User: An aspartate juts from a helix of the HicA toxin from Candidatus Paceibacterota, beside a leucine and a neighbouring strand. I have a nanobody design directed at this surface.

Target sequence: MTKRAKRVKKLSTSPENIRFEVLDAILLEHGFICRQPSSGSSHYIYYKKKKQITVPYKRPFIKEVYIKRVRELIEDEKK

Starting nanobody: DVQLQESGGGLVQAGGSLRLSCAASGSISSFNQLGWWRQAPGKEREFVARIINDGYITLADSVKGRFTISIDSAENTLALQMNRLKPEDTAVYYCFAYNGDDYWGQGTQVTVSS

Modelled complex:
Amino acid sequence: MTKRAKRVKKLSTSPENIRFEVLDAILLEHGFICRQPSSGSSHYIYYKKKKQITVPYKRPFIKEVYIKRVRELIEDEKK
Amino acid sequence: DVQLQESGGGLVQAGGSLRLSCAASGSISSFNQLGWWRQAPGKEREFVARIINDGYITLADSVKGRFTISIDSAENTLALQMNRLKPEDTAVYYCFAYNGDDYWGQGTQVTVSS
């Protein structure tokens, strides 16, 4: 299993322990383009074609609801 | 309107190095995000590296430890240093910038021979 595949699998197996850096890399590697709103917002916006998700930055781990949404977006691409 | 122009591509042997540059017609410091993407024939565009205003850098797993992204404010360019190149790094490399709108360069070919 590649490092990329292991990282994506963590979205399912350890959703409560996903750092922003991990989630950001996953989205970028799946072809999403990251946008940050003007004025230094903590909200990162990722888009790809008609798909979009907003991820509020949080340390040490991103809130699990956003991890679930990212997982669903990536799984929909496989279908 | 912002224009991005890549340079530094070429043919290199596996294990070699190349340095790509992206020149912007406007100030490169005006962008929230700058990065590099690549596309090999018959494949989807693939993320390579990104830097945002605070200096936060993201690299694709396939290039970590081999590629370095940086901004040269004095030259008004974005750079990608590519070391220990592999044949699978062969692609057209595109500069990307975001300031509220997306901007893409025309691309520069990198070919890594085995």
């Amino acid at each position: 299993m590649t490092k990329r595949a292991k990282r994506v699998k963590k979205l399912s197996t350890s959703p409560e322990n996903i750092r922003f850096e991990v989630l950001d890399a996953i989205l970028l590697e799946h072809g999403f383009i990251c946008r940050q709103p003007s004025s230094g917002s903590s909200h990162y916006i990722y888009y790809k074609k008609k798909k979009q998700i907003t991820v509020p930055y949080k340390r040490p781990f991103i809130k699990e609801v956003y991890i679930k949404r990212v997982r669903e977006l990536i799984e929909d691409e496989k279908k | 309107d912002v224009q991005l122009q890549e340079s530094g591509g070429g043919l290199v042997q596996a294990g070699g190095s190349l340095r790509l540059s992206c020149a912007a017609s406007g100030s490169i410091s005006s962008f929230n995000q700058l990065g590099w993407w690549r596309q090999a024939p018959g494949k989807e565009r693939e993320f390579v590296a990104r830097i945002i205003n605070d200096g936060y850098i993201t690299l694709a797993d396939s290039v970590k430890g081999r590629f370095t992204i940086s901004i040269d404010s004095a030259e008004n360019t974005l750079a990608l240093q590519m070391n220990r190149l592999k044949p699978e790094d062969t692609a057209v490399y595109y500069c990307f910038a975001y300031n509220g709108d997306d901007y893409w360069g025309q691309g520069t070919q990198v070919t890594v021979s085995s």

How do the two meet?

Advisor: Every structure and binding effect here is computed, with nothing measured. Numbering runs sequentially along each chain and follows no antibody scheme.

On the target's helix, binder R50 forms a salt bridge with the aspartate, D24, and binder F47 rests against L28 and E29. Along the target's strand, binder W37, F96 and W104 gather around I33, while binder Y98 and D102 meet R35.

User: Binder Y98, in CDR3, lies against target R35. What does Y98F do?

Advisor: Predicted binding is weaker than for the starting design, and no reliable bound arrangement emerges. The replacement removes only a hydroxyl, which suggests that a polar group is useful on this ring, though the tyrosine's contacts do not show why.

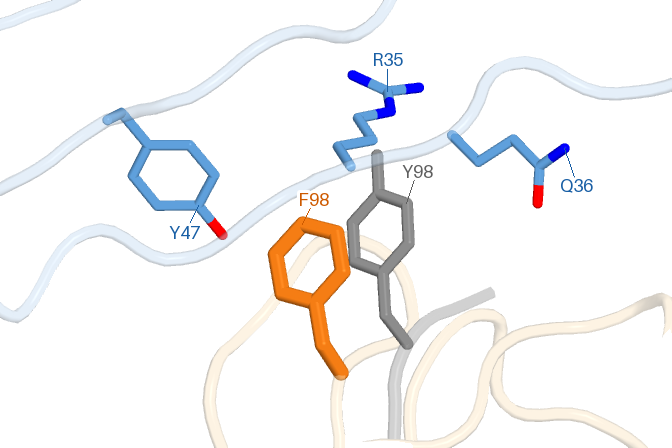
Y98F is shown near target R35, Q36 and Y47, with the old side chain gray, the new one orange and target residues blue. The close-ups each come from a single predicted structure, whose polar contacts are dashed; some don't hold up in repeat predictions, and the text doesn't count them.

User: What about R50D, at the CDR2 arginine that pairs with target D24?

Advisor: It ranks far worse, and the nanobody cannot be placed with confidence. The likely cause is that an attractive pair of charges becomes two carboxylates facing each other.

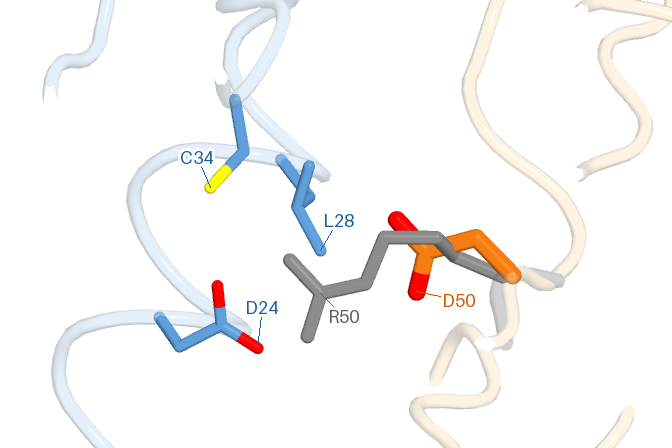
R50D is laid onto the earlier design's pose beside target D24, L28 and C34.

User: Also in CDR2, Y56 leans on target F20 and E21. How does Y56R fare?

Advisor: Predicted affinity increases, making this the best design so far. R56 forms a salt bridge with target E21. Matching the acidic helix with a positive charge seems to outweigh the lost ring packing, even though binder T58 also loses its hold on target D24 and A25. Y56R is carried forward.

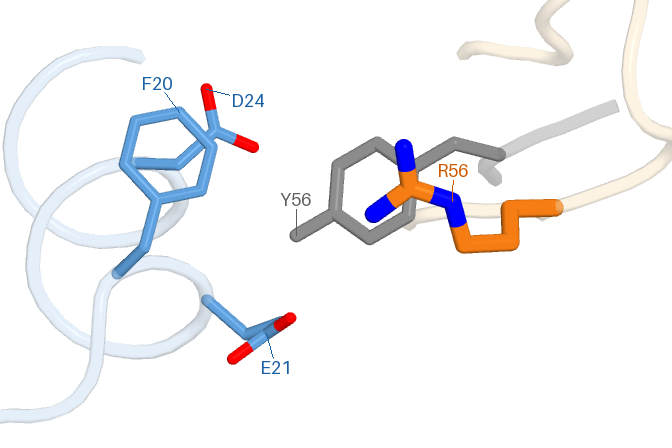
Y56R appears with target F20, E21 and D24.

User: Binder T58 is left resting on target L28. What happens with T58S?

Advisor: The replacement is expected to hurt. Serine only grazes target D24 and L28, probably because it lacks the methyl group that threonine offers the leucine.

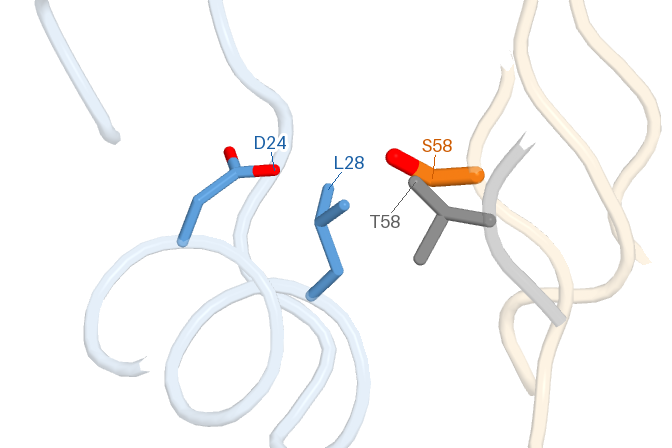
T58S is shown beside target D24 and L28.

User: And T58K, which puts a long, charged side chain at that same contact with target L28?

Advisor: It is inferior by the score to the best design so far. The lysine forms a salt bridge with target D24, hydrogen bonds to the backbone of E21 and lies along A25 and L28. Elsewhere, binder W37 reaches target L28, but binder D61 loses its backbone hydrogen bond to target E29. That shift, or the cost of confining a flexible lysine, may outweigh the added contacts.

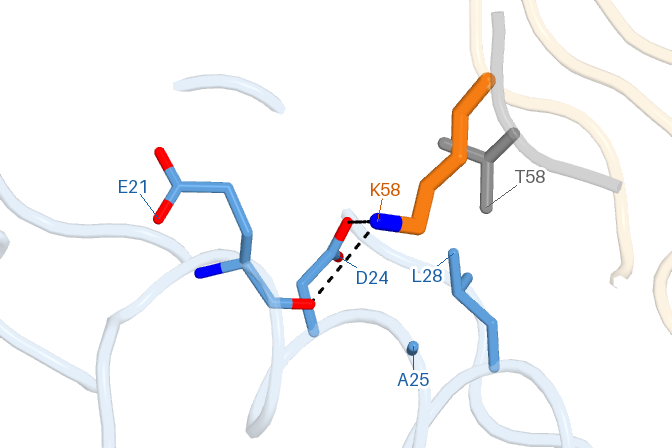
T58K is drawn among target E21, D24, A25 and L28.

User: Binder Q33 hydrogen bonds to the backbone of target C34, while binder R50, I52 and Y98 meet target D24, Q36 and R35, respectively. What comes of Q33N/R50F/I52L/Y98F?

Advisor: Predicted binding is much weaker, with no dependable model of the complex. Losing the salt bridge is a plausible cause, and Y98F is unfavorable alone, but the blame cannot be divided among simultaneous replacements.

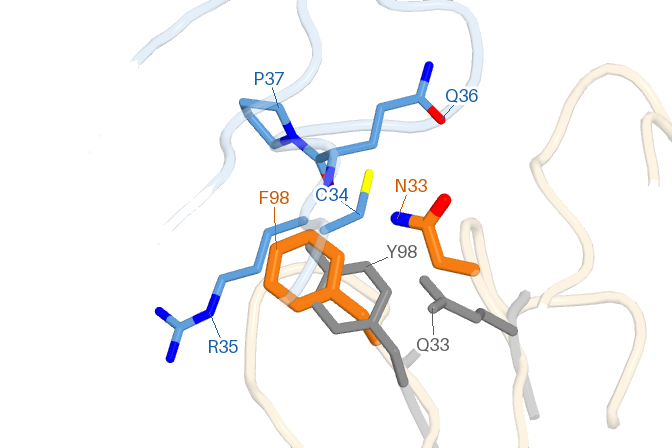
Y98F and Q33N are shown with target C34, R35, Q36 and P37.

User: In CDR3, F96 sits against target I33. What is the effect of F96G?

Advisor: Predicted affinity decreases sharply, and the binding geometry becomes uncertain. Glycine has no side chain, so it probably leaves a hollow beside the hydrophobic isoleucine and may loosen the base of the loop.

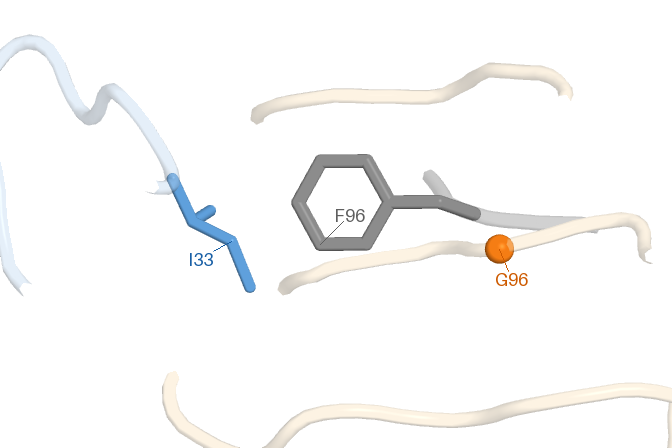
F96G appears next to target I33.

User: Binder L59, in CDR2, only brushes target E29. How does L59K compare?

Advisor: It ranks about the same and is not kept. Binder T58 regains contact with target A25, but the lysine hardly reaches target E29. An opposite charge nearby apparently offers little unless the groups actually pair.

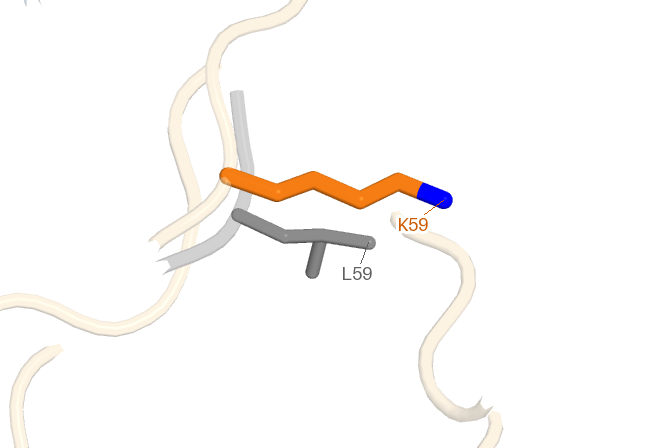
L59K is shown with no target residue close enough to draw.

User: What if R50Y puts an aromatic ring where the binder forms its salt bridge to target D24?

Advisor: That is expected to hurt badly, and the prediction settles on no trustworthy placement. Tyrosine can donate a hydrogen bond, but its rigid, neutral side chain is presumably a poor substitute for arginine.

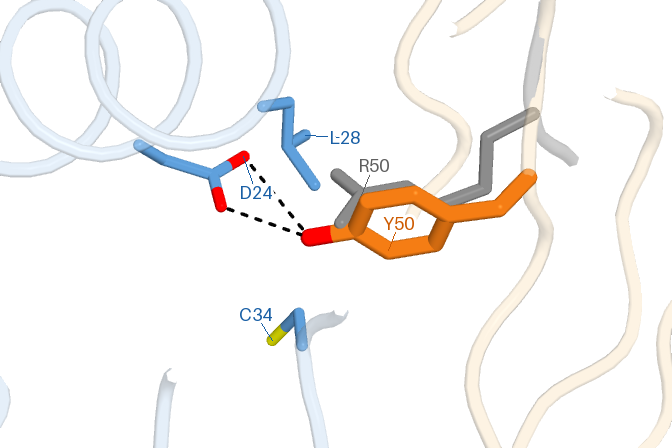
R50Y is drawn with target D24, L28 and C34.

User: And R50H, with a smaller ring in place of the arginine facing target D24?

Advisor: This design ranks worse. Histidine hydrogen bonds to target D24 and touches L28 and C34. The binder gains contacts with target R35, S38 and Y44, while binder E44 loses a salt bridge to target K49. A mostly neutral histidine seems to replace only part of what arginine provides.

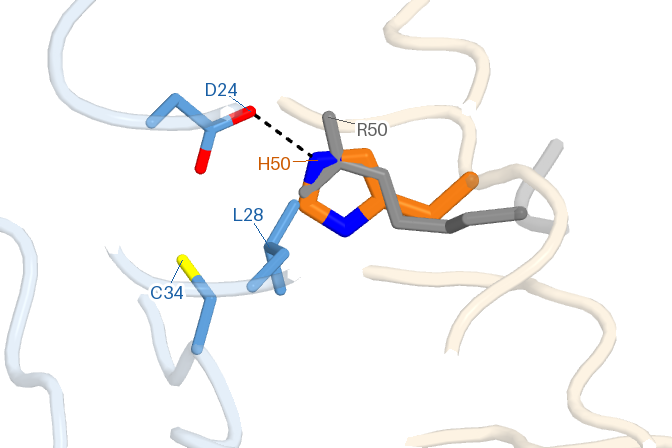
R50H sits beside target D24, L28 and C34.

User: Binder Q33, R50, F96 and Y98 contact target C34, D24, I33 and R35, in that order. What does Q33R/R50F/F96H/Y98W give?

Advisor: It is far inferior by the score and has no convincing docked arrangement. Removing the charge opposite target D24 and making the partner of target I33 more polar could both contribute, but this design isolates neither.

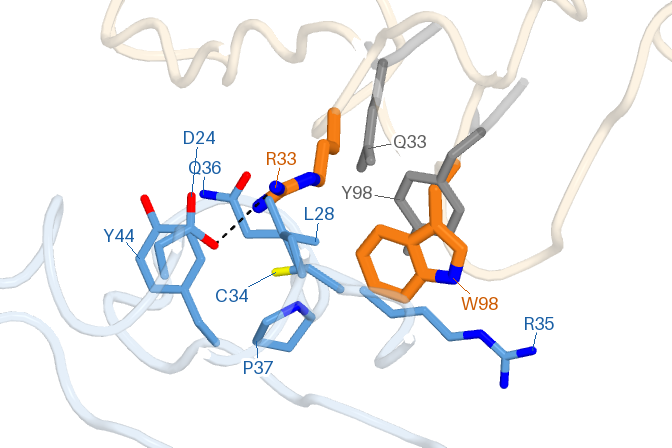
Y98W and Q33R are shown with target residues including C34, R35, Q36 and Y44.

User: In CDR2, I52 rests on target Q36. What about I52M?

Advisor: Predicted binding is stronger. Methionine touches the same glutamine, so the contacts alone do not explain the gain, although an unbranched, flexible side chain may fit there more easily. The best design so far now carries I52M and Y56R.

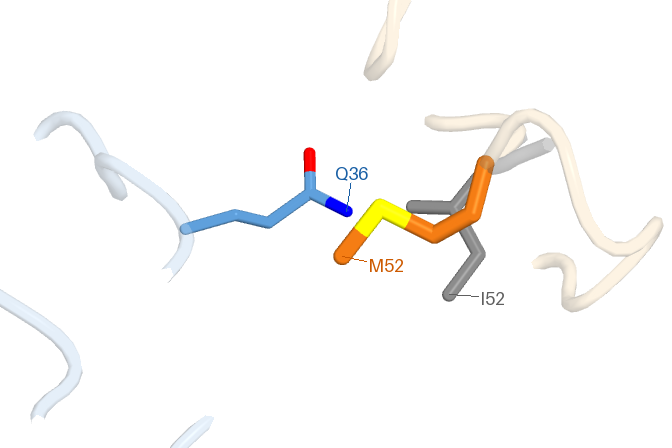
I52M appears against target Q36.

User: In that design, binder S29 has no lasting target contact, and R56 now just skims target Y44. Binder Y98 lies on target R35 and Q36, while D102 forms a salt bridge with target R35 and both touches and hydrogen bonds to target Y47. How does S29L/R56F/Y98W/D102E fare?

Advisor: It is superior by the score, and all four replacements are carried forward. L29 remains clear of the target, and F56 rests on target E21. W98 lies against target R35, E102 lies against target I33 and Y47, and both hydrogen bond to that tyrosine. Binder Q33 also gains a hydrogen bond to target Q36.

This network may more than repay the lost salt bridge and the lost contact between binder W104 and target I33, but no single replacement can take the credit.

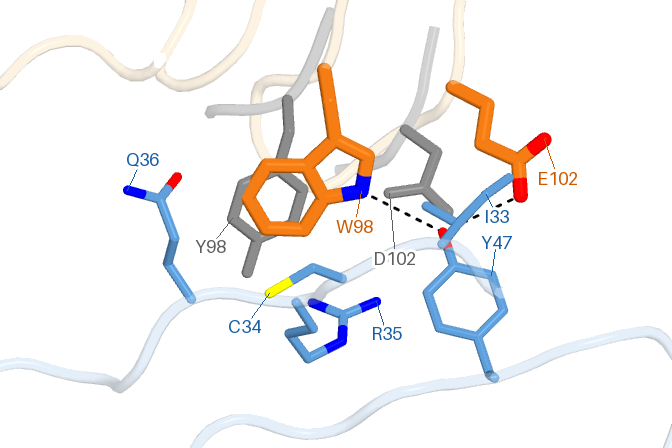
Y98W and D102E are drawn with target I33, C34, R35, Q36 and Y47.

User: Q33, in CDR1, now hydrogen bonds to target Q36 and the backbone of target C34. What does Q33V do?

Advisor: Predicted affinity decreases. Valine touches target R35, but its side chain can make neither hydrogen bond, and binder E102 loses its packing on target I33 and Y47. This stretch of the target probably prefers a polar partner.

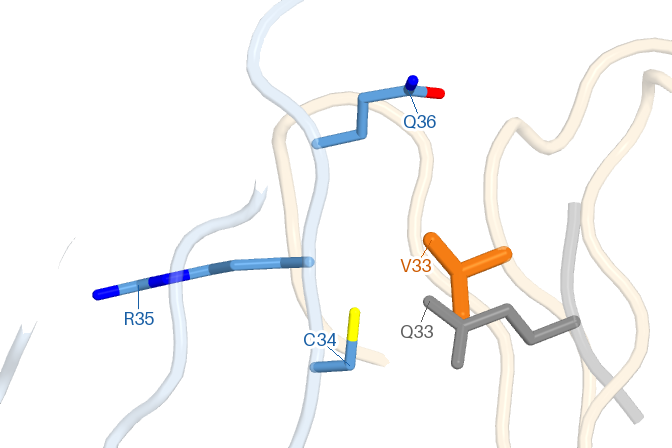
Q33V is shown near target C34, R35 and Q36.

User: R50K keeps a positive charge on the binder residue that pairs with target D24. How does it rank?

Advisor: Far worse, and its position on the target is unresolved. Charge alone appears insufficient. Arginine's longer reach and flat guanidinium group, which can donate several hydrogen bonds, may be what suits this aspartate.

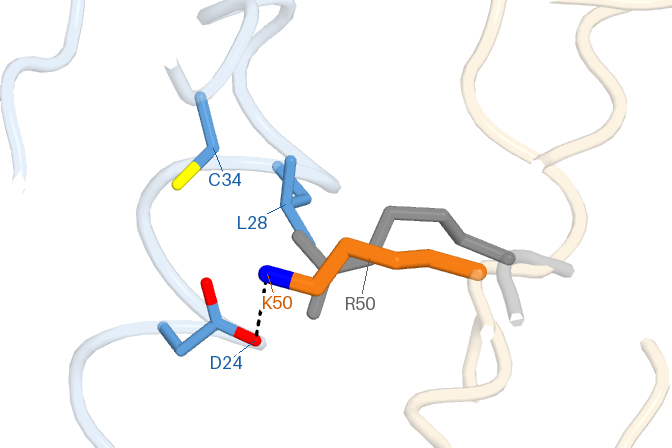
R50K appears with target D24, L28 and C34.

User: Binder N32 grazes target Q36, and Q33 bonds to target C34 and Q36. Binder W98 meets target R35 and Y47, and the backbone of G100 hydrogen bonds to target R35. What follows from N32T/Q33H/W98Y/G100E?

Advisor: Together they are expected to hurt. T32 touches target S39, H33 keeps a hydrogen bond to target Q36, and Y98 still lies on target R35, but E100 finds no stable partner. The hydrogen bonds these positions made to target C34, Y47 and R35 are gone, which may explain the decline.

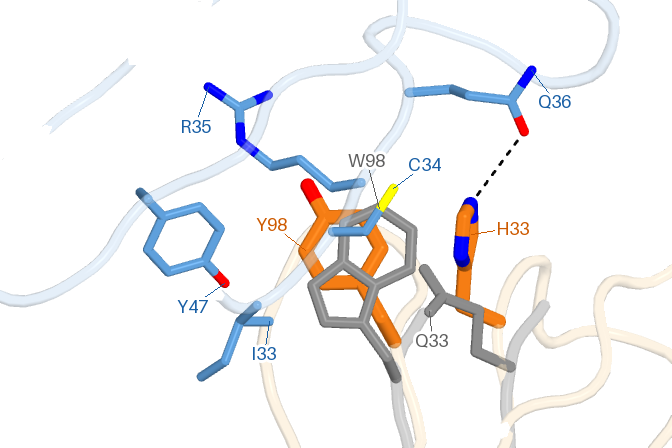
Q33H and W98Y are shown with target I33, C34, R35, Q36 and Y47.

User: Binder L34, in CDR1, has no persistent contact with the target. What happens with L34V?

Advisor: Predicted binding is essentially unchanged, so leucine stays. Valine makes no lasting contact either, which may be why it is tolerated. A new hydrogen bond from binder N53 to target Q36 brings no evident benefit.

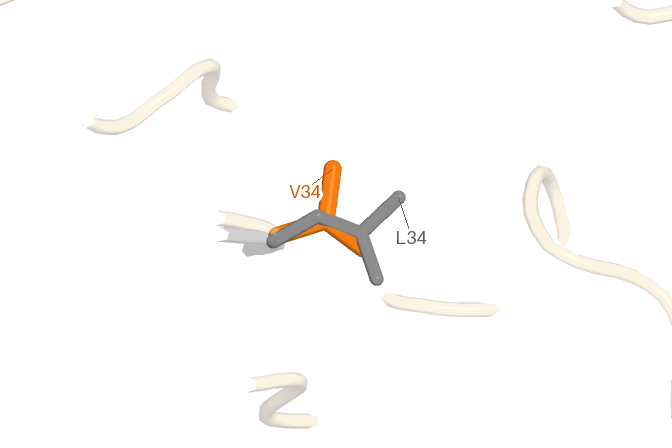
L34V is shown with no target residue within drawing distance.

User: Binder N53 brushes target Q36, F56 rests on target E21, and T58 bonds to target D24 while touching A25 and L28. Binder E102 meets target I33 and Y47. What about N53D/F56L/T58E/E102N?

Advisor: Predicted affinity decreases greatly, leaving no reliable picture of the complex. Added negative charge in CDR2 may be repelled by the acidic helix, though the replacements at binder positions 56 and 102 could matter too.

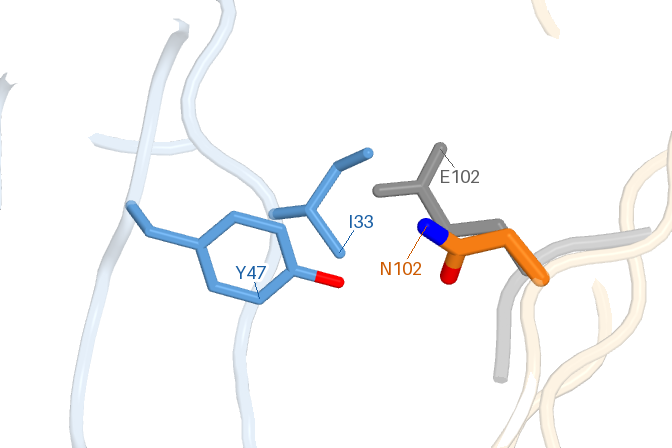
E102N is laid onto the earlier design's pose beside target I33 and Y47.

User: Binder M52 lies against target Q36. What is the effect of M52Y?

Advisor: The design ranks far worse and cannot be docked with any certainty. Since isoleucine and methionine both fit, the space may be too tight for a broad, rigid ring.

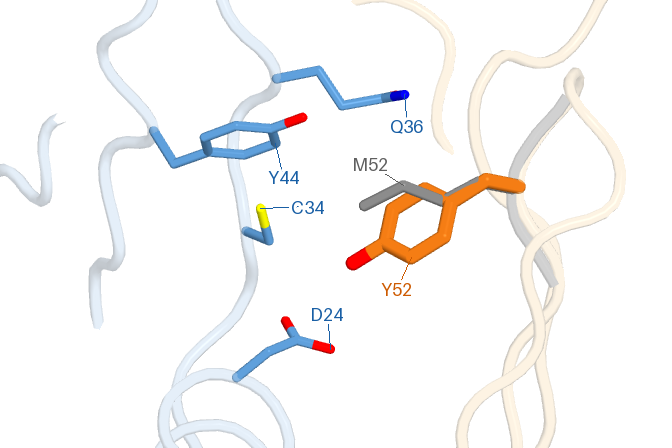
M52Y is overlaid on the earlier design's pose with target D24, C34, Q36 and Y44.

User: Which design is best overall?

Advisor: The one carrying S29L/I52M/Y56F/Y98W/D102E relative to the start. It ranks far better than the starting nanobody, and its interface is predicted with confidence.

Final sequence: DVQLQESGGGLVQAGGSLRLSCAASGSILSFNQLGWWRQAPGKEREFVARIMNDGFITLADSVKGRFTISIDSAENTLALQMNRLKPEDTAVYYCFAWNGDEYWGQGTQVTVSS

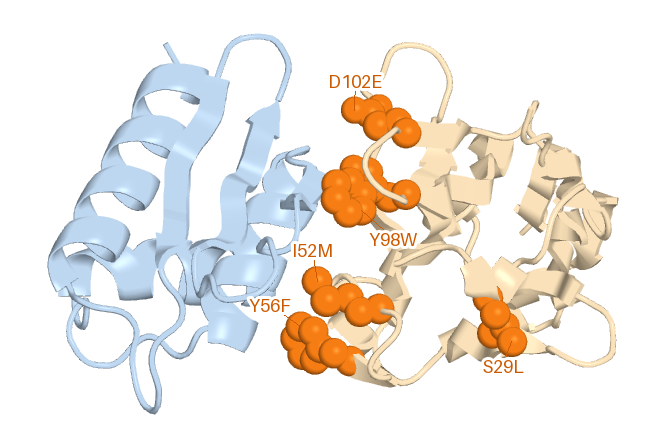
The whole final complex shows the target in pale blue and the binder in pale orange, with side chains that differ from the start as orange spheres.

User: What does this target want from a binder?

Advisor: On the helical side, the predictions favor arginine at binder position 50 to pair with target D24, and threonine at 58 against target L28. At binder position 56, arginine improves on tyrosine, while phenylalanine is supported only as part of a combination. Framework F47 and D61 add contacts with target L28, E29 and R7, though their importance is untested.

Along the strand, the predictions favor a hydrophobic ring at binder position 96 over target I33, glutamine at 33 to hydrogen bond with target C34 and Q36, and flexible methionine at 52. Binder W98 and E102, favored within that same combination, engage target Y47, while the backbone of binder G100 holds target R35.

They argue against replacing binder R50, even with lysine, and against glycine at 96, valine at 33, tyrosine at 52, phenylalanine at 98, or serine or lysine at 58. Side chains seem to need the right reach and shape here as much as the right charge.